# Side-chain replacements in a nanobody against a Ferrimonas nickel transport protein

The site on this Ferrimonas nickel transport protein posed a mixed chemical problem. Its strands and loops placed charged and amide groups, which need polar partners when buried, beside nonpolar side chains and bare glycine backbone. All structures and binding effects described here were predicted by computation, not measured.

Target sequence: MITLKRFTVLASLALFSASALAHFPIMECWQSNDKVQCQAGWTDGGPAQNYPVTLYDYDDNQLAEQMTDAKSMVQFDKPDSDYYLLYDPSHETTIEVDGADVMLR

Starting nanobody: QVQLQESGGGLVQAGGSLRLSCAASGSLSGVYFMGWYRQAPGKQRELVAAIYGLGFTDYANSVKGRFTISRDNAANTVYLQMNSLKPEDTAVYYCNVGDVDEDGNTHDYWGQGTQVTVSS

Co-folded model of the target and the binder:
Amino acid sequence: MITLKRFTVLASLALFSASALAHFPIMECWQSNDKVQCQAGWTDGGPAQNYPVTLYDYDDNQLAEQMTDAKSMVQFDKPDSDYYLLYDPSHETTIEVDGADVMLR
Amino acid sequence: QVQLQESGGGLVQAGGSLRLSCAASGSLSGVYFMGWYRQAPGKQRELVAAIYGLGFTDYANSVKGRFTISRDNAANTVYLQMNSLKPEDTAVYYCNVGDVDEDGNTHDYWGQGTQVTVSS
């Protein structure tokens, strides 16, 4: 009878050292009245301060750009068109928030 | 009208503990920041600890491992657990709340401050 399955379990236990949380950008956005606000940071903790967040229409025209503040916030006037927000601080992982997914607060 | 009420300050021996509370009264719609600042005599106000709307936390290097920030979202209350207190932690501690209202306007609310004194 094959007992080699236990060696596979030991190899899986090497993953118990669990990679530290990856250092990826995160951003969430919401709408209040005619404004769109976003807060940005990192999956391993910490605010994203003084980073650009860019507002685009669906033709990929840049409508606005704002820098995150000391509390990692940005705000835009909500455009009349469909829109999306882009946050790309690492150039490796881009965060894109579609305006259709932005929830009212 | 939002008002912040700090409590839990006082006099404590070095090595002791205190827990600060900050309760917000009034209408808060989109809280994105709850934090504690402190100011010692002759010093600039500095951030001590913060919890952000995304849920991540930030601490001053001088308090890491000793202080813990937490919040109760249902009660709009933020706490600062301060352990292993040192005389250099002596300061007035201020609660600060960042909120975006229903009209999309950003508000920055401050408490009146609570004194923390750590004796040698």

Each mutant was made from and compared with the reference, the best design up to that point.

## F33Y

Binder Phe33, in CDR1, rested against target Lys71. With tyrosine there, the mutant was inferior by the score. The ring still met Lys71, while binder Leu54 lost target Ala40; why the hydroxyl was unfavorable remained unclear.

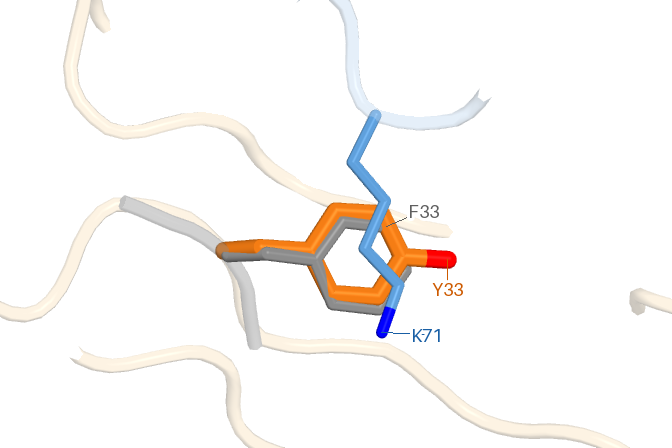
F33Y beside target Lys71, with the old side chain gray, the new one orange and the target blue. Throughout, dashed lines are the polar contacts of just the one model drawn; the text follows the consensus of the predictions, so the two can differ.

## Y32R+D108S

Binder Tyr32 (CDR1) lay against target Lys71 and Met73 and made a backbone hydrogen bond to Gln39. Binder Asp108 (CDR3) formed a salt bridge with the same lysine. The modelled interface deteriorated sharply, and no reliable pose emerged. Adding positive charge and removing negative charge near a lysine was plausibly unfavorable.

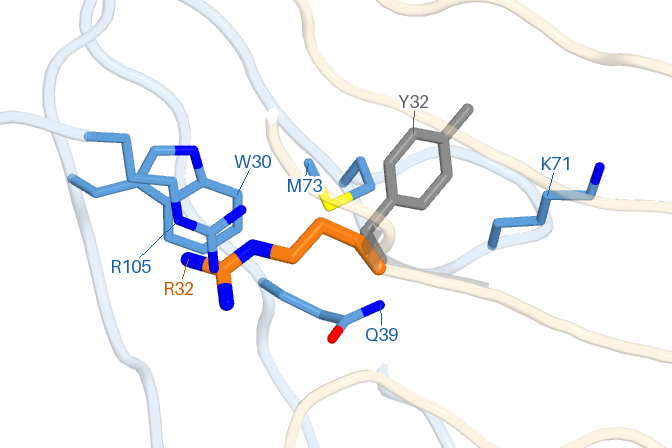
Y32R laid onto the reference pose, near target Gln39, Lys71 and Met73.

## V31Q

Binder Val31, in CDR1, only grazed target Arg105. Glutamine left the score essentially unchanged, and the reference stood. It found no lasting partner, suggesting a position facing solvent.

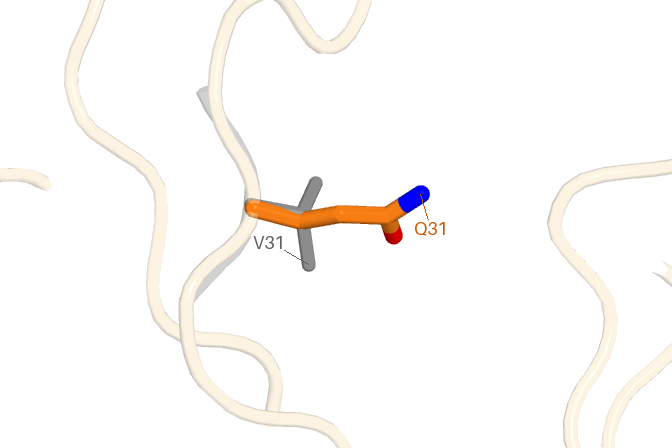
V31Q, with no target residue close enough to draw.

## F56D+G104A

Binder Phe56 (CDR2) covered target Gly41, Gly45, Gly46 and Pro47, while binder Gly104 (CDR3) brushed target Ser32, Lys35, Gln37 and Gln75. This mutant was far inferior by the score and could not be placed with confidence. A carboxylate probably suited the glycine and proline surface poorly, although the alanine may also have contributed.

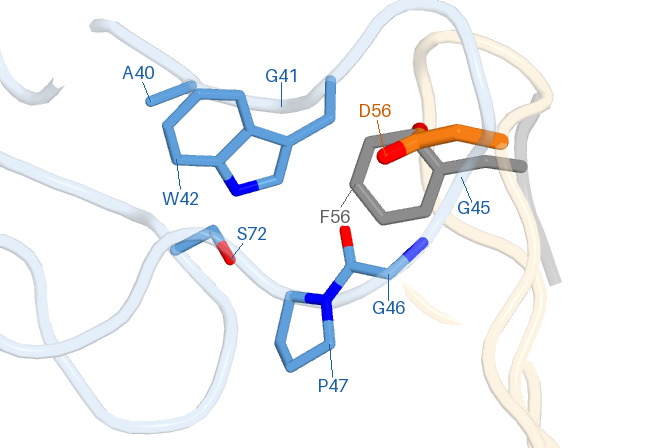
F56D near target Gly41, Gly45, Gly46 and Pro47.

## G98S+V100L

In the binder's CDR3, Gly98 had no steady partner and Val100 touched target Gln37. The modelled interface improved, and the mutant became the reference. Ser98 hydrogen-bonded to target Lys71, and Leu100 reached target Arg105 as well as Gln37. Binder Glu102 and Asn105 gained target Arg105 and Lys35, respectively, though binder Leu54 lost target Ala40. The added hydroxyl, the longer side chain or both could have helped.

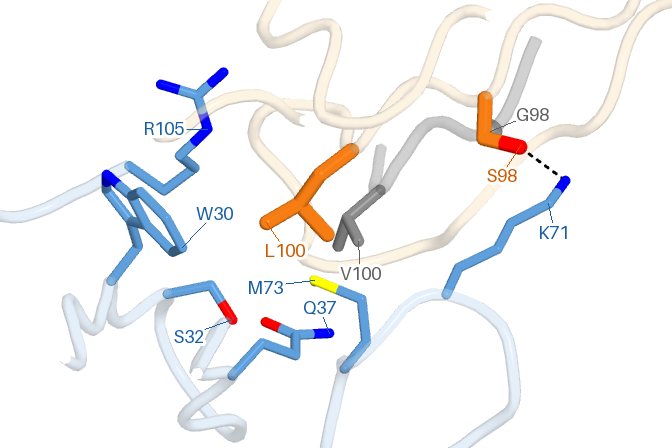
G98S+V100L with target Gln37, Lys71 and Arg105.

## Y32G

This replacement removed the binder ring that lay against target Lys71 and Met73. By the score, the result was greatly inferior. No dependable pose remained, perhaps because glycine both emptied the contact and loosened CDR1.

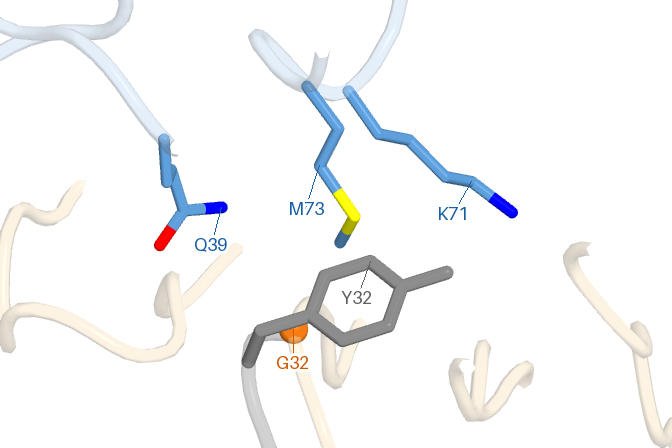
Y32G with target Gln39, Lys71 and Met73.

## Y52Q+L54A

In the binder's CDR2, Tyr52 contacted target Gln39, Pro47 and Lys71. Binder Leu54 touched target Glu28 and Gln39, making a backbone hydrogen bond to the latter. The modelled interface deteriorated. Gln52 hydrogen-bonded to target Ser72, but Ala54 held no steady contact. Binder Phe56 left target Gly41, Gly46 and Pro47 for Thr43, and binder Thr57 gained a backbone bond with target Gly46. The new polar contacts apparently did not repay the lost packing.

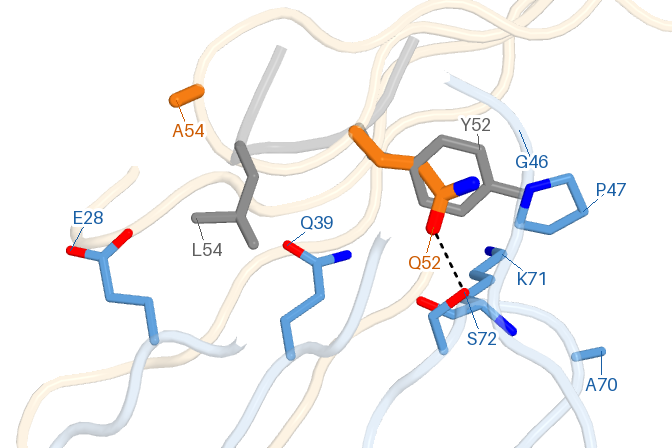
Y52Q+L54A with target Glu28, Gln39, Pro47, Lys71 and Ser72.

## G53Q+D108S

Binder Gly53 (CDR2) made a backbone hydrogen bond to target Gln39, and binder Asp108 paired with target Lys71. Replacing both gave a mutant far inferior by the score. Gln53 kept the bond and reached target Trp30, but Ser108 scarcely met Lys71, and binder Glu102 lost target Arg105. The missing salt bridge was a likely cause, though the pair did not isolate it.

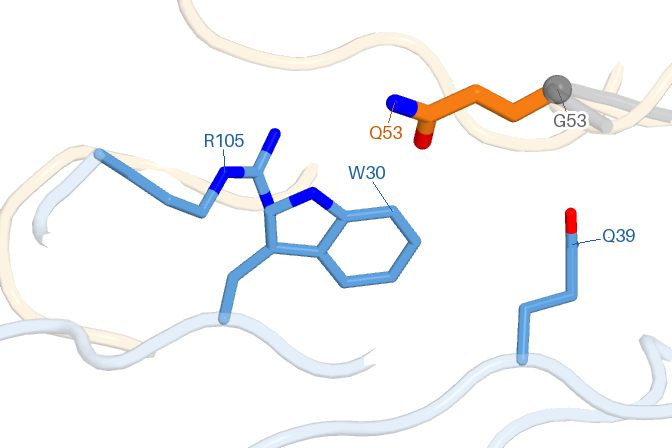
G53Q with target Trp30, Gln39 and Arg105.

## T57V

Binder Thr57, in CDR2, lightly touched target Gly46 and Pro47. The mutant scored about level with the reference and was not retained. Valine merely skimmed target Gly45, so the threonine hydroxyl seemed to matter little.

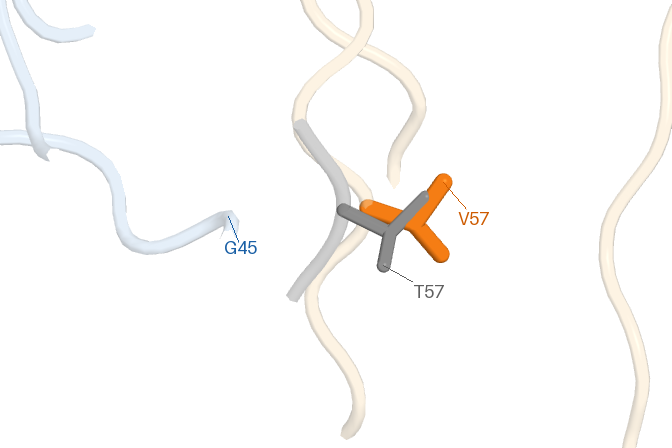
T57V beside target Gly45.

## Y32L

Leucine replaced the binder tyrosine that contacted target Gln39, Lys71 and Met73. A large deterioration of the modelled interface followed. Leu32 kept Met73 and the Gln39 bond and added target Trp30, while binder Tyr52 bonded to target Gln49. However, Leu32 did not cover Lys71, suggesting that a flat ring fitted along the lysine's carbon chain better than a branched group.

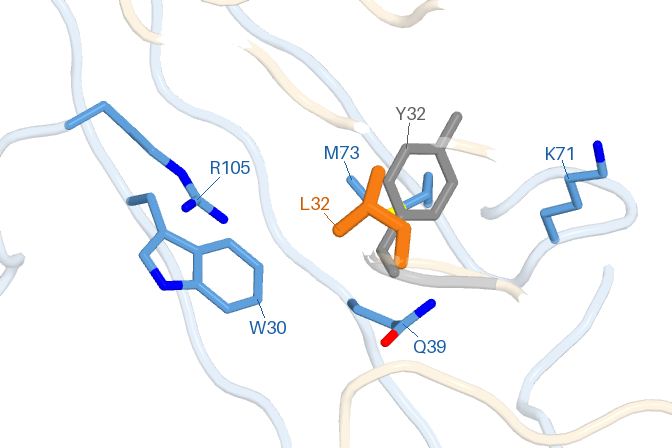
Y32L with target Trp30, Gln39, Lys71 and Met73.

## Y32F+F33W

Both original binder rings leaned on target Lys71, with Tyr32 also meeting target Gln39 and Met73. The double mutant proved inferior by the score. All these contacts persisted, so they did not explain the result, and the lost hydroxyl could not be separated from the enlarged ring.

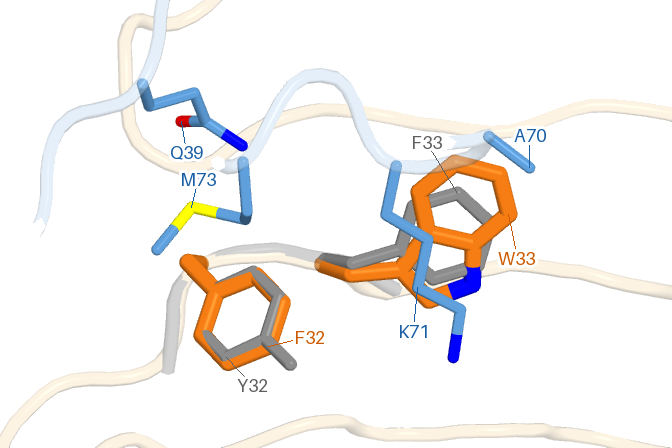
Y32F+F33W with target Gln39, Lys71 and Met73.

## D58Y+L100V

Binder Asp58 (CDR2) sat against target Pro47, and binder Leu100 spanned target Gln37 and Arg105. Here the modelled interface deteriorated. Tyr58 kept Pro47, but Val100 reached only Gln37. Binder Glu102, Gly104 and Asn105 lost target Arg105, Gln37 and Lys35, respectively. Leucine may have helped seat CDR3, although an effect of Tyr58 was not excluded.

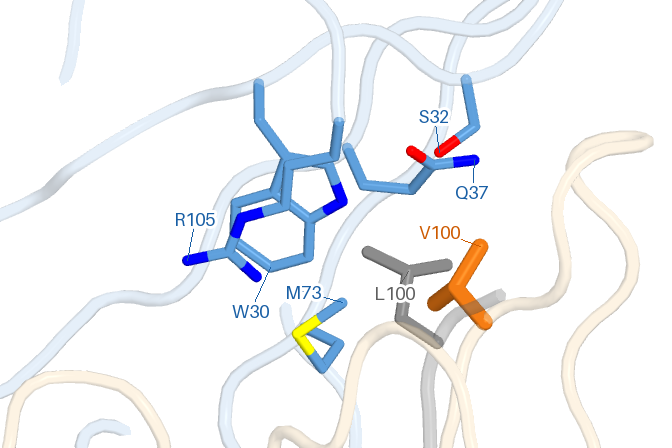
L100V with target Trp30, Gln37 and Arg105.

## G30M+Y52L

Binder Gly30 (CDR1) hardly reached target Arg105, whereas binder Tyr52 lay against target Gln39, Pro47 and Lys71. Superior by the score, this mutant became the reference. Met30 packed against target Trp30 and Arg105, and Leu52 retained Gln39 and Lys71. Binder Ser29, Asp58 and Asp103 gained hydrogen bonds to target Arg105, Gln49 and Ser32, respectively, while binder Leu54 lost its bond to Gln39. Flexible, nonpolar methionine plausibly suited the indole, but either replacement could have contributed.

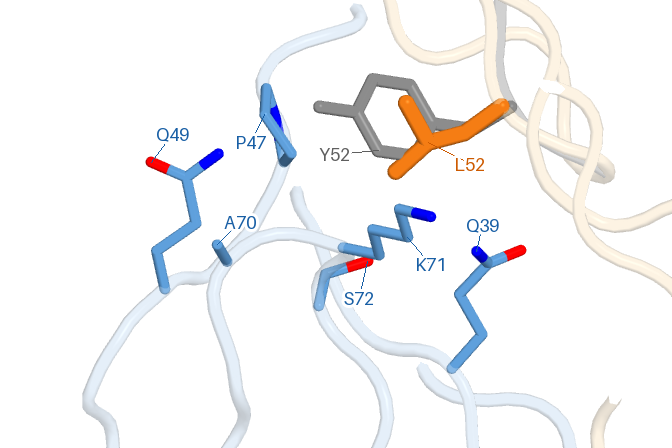
Y52L with target Gln39, Pro47, Gln49 and Lys71.

## G53L

In the new reference, binder Gly53 made only marginal contact with target Gln39. With leucine the modelled interface improved, and the replacement was carried forward. Leu53 and neighboring Leu54 each gained packing against target Trp30 and a backbone hydrogen bond to Gln39, which binder Phe56 now also touched. Leucine probably covered the indole while steadying CDR2 against the target strand.

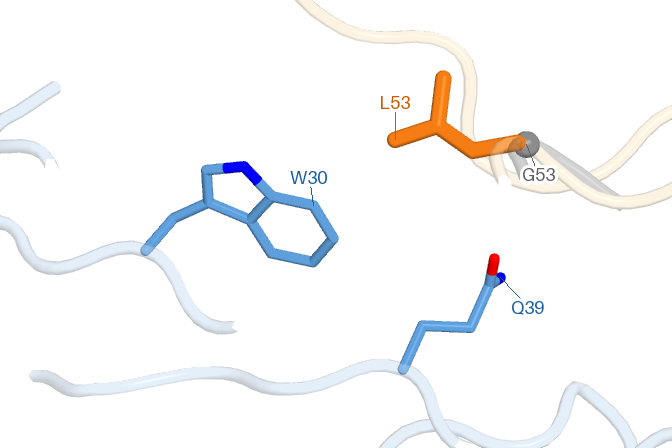
G53L with target Trp30 and Gln39.

## M30G

Binder Met30, which rested on target Trp30 and Arg105, was returned to glycine. The mutant was markedly inferior by the score. Gly30 only grazed Arg105, binder Ser29 lost its bond to that arginine, and binder Leu54 lost Trp30 and its bond to target Gln39. This single replacement indicated that methionine supported neighboring contacts as well as its own.

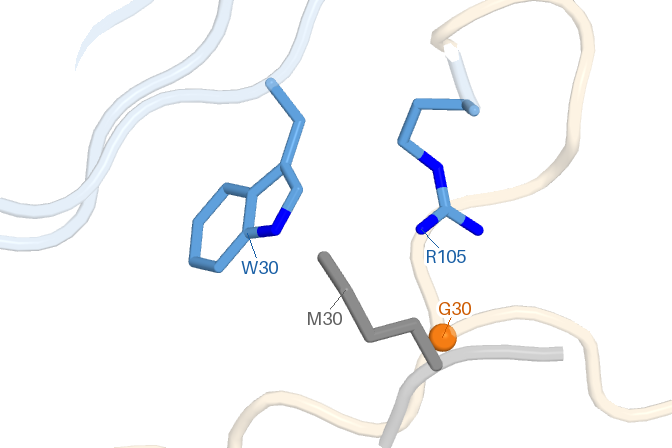
M30G with target Trp30 and Arg105.

## L53F

Binder Leu53 touched target Trp30 and bonded through the backbone to target Gln39. With phenylalanine, the modelled interface deteriorated. Phe53 preserved both contacts, but binder Leu54 lost its hold on both residues, as though the larger ring had displaced its neighbor.

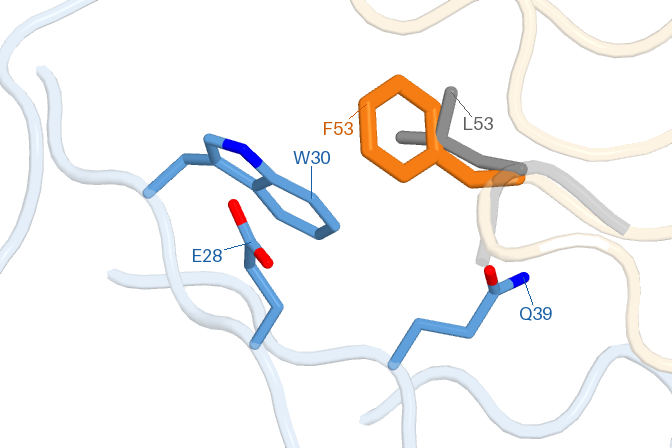
L53F with target Glu28, Trp30 and Gln39.

## D108S

Binder Asp108, the salt-bridge partner of target Lys71, was now replaced alone. The result was far inferior by the score, with no trustworthy pose. Short, neutral serine apparently could not substitute for the charge, which may also explain part of the decline in both earlier mutants carrying D108S.

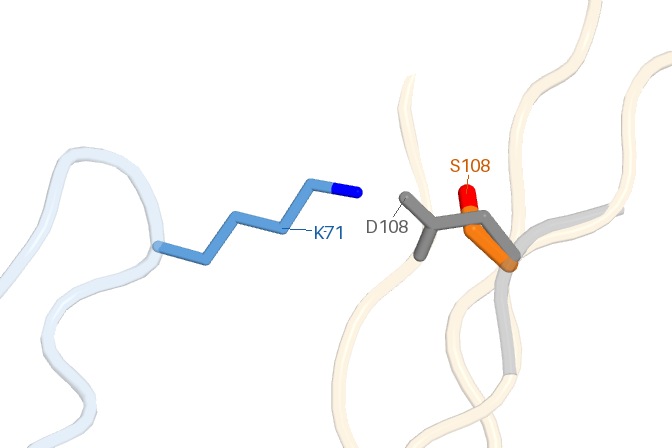
D108S laid onto the reference pose, beside target Lys71.

## G30M+Y52L+G53L+G98S+V100L

The best design overall was the reference established by G53L, which carried these five replacements. It was far superior to the starting nanobody by the score, and its interface was predicted with confidence.

Final sequence: QVQLQESGGGLVQAGGSLRLSCAASGSLSMVYFMGWYRQAPGKQRELVAAILLLGFTDYANSVKGRFTISRDNAANTVYLQMNSLKPEDTAVYYCNVSDLDEDGNTHDYWGQGTQVTVSS

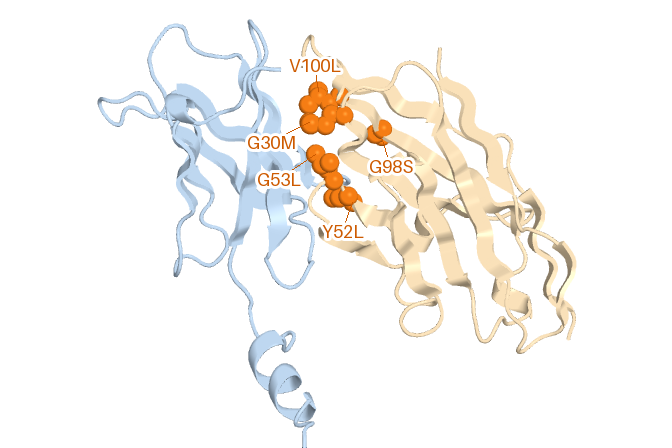
The final complex, with the target pale blue, the binder pale orange and the side chains that differ from the start as orange spheres.

## What the predictions favored

Around target Lys71, the predictions favored a binder with a carboxylate at 108, hydrogen-bonding partners in Asn96 and Ser98, and the rings of Tyr32 and Phe33. Over target Trp30, they favored flexible or branched nonpolar side chains, namely binder Met30, Leu53 and Leu54, with the two leucines also making backbone bonds to target Gln39. Binder Phe56 covered the glycine-rich surface near target Pro47, and binder Leu100 met target Gln37. The replacements at binder positions 52, 54, 56, 98 and 100 were tested only in pairs, leaving those preferences less certain.

The changes to avoid for predicted binding were removing the binder's Asp108 charge, Tyr32 ring or Met30 side chain and, less severely, enlarging Phe33 or Leu53. An acid at binder position 56 was also suspect, whereas the replacements tried at 31 and 57 made little difference.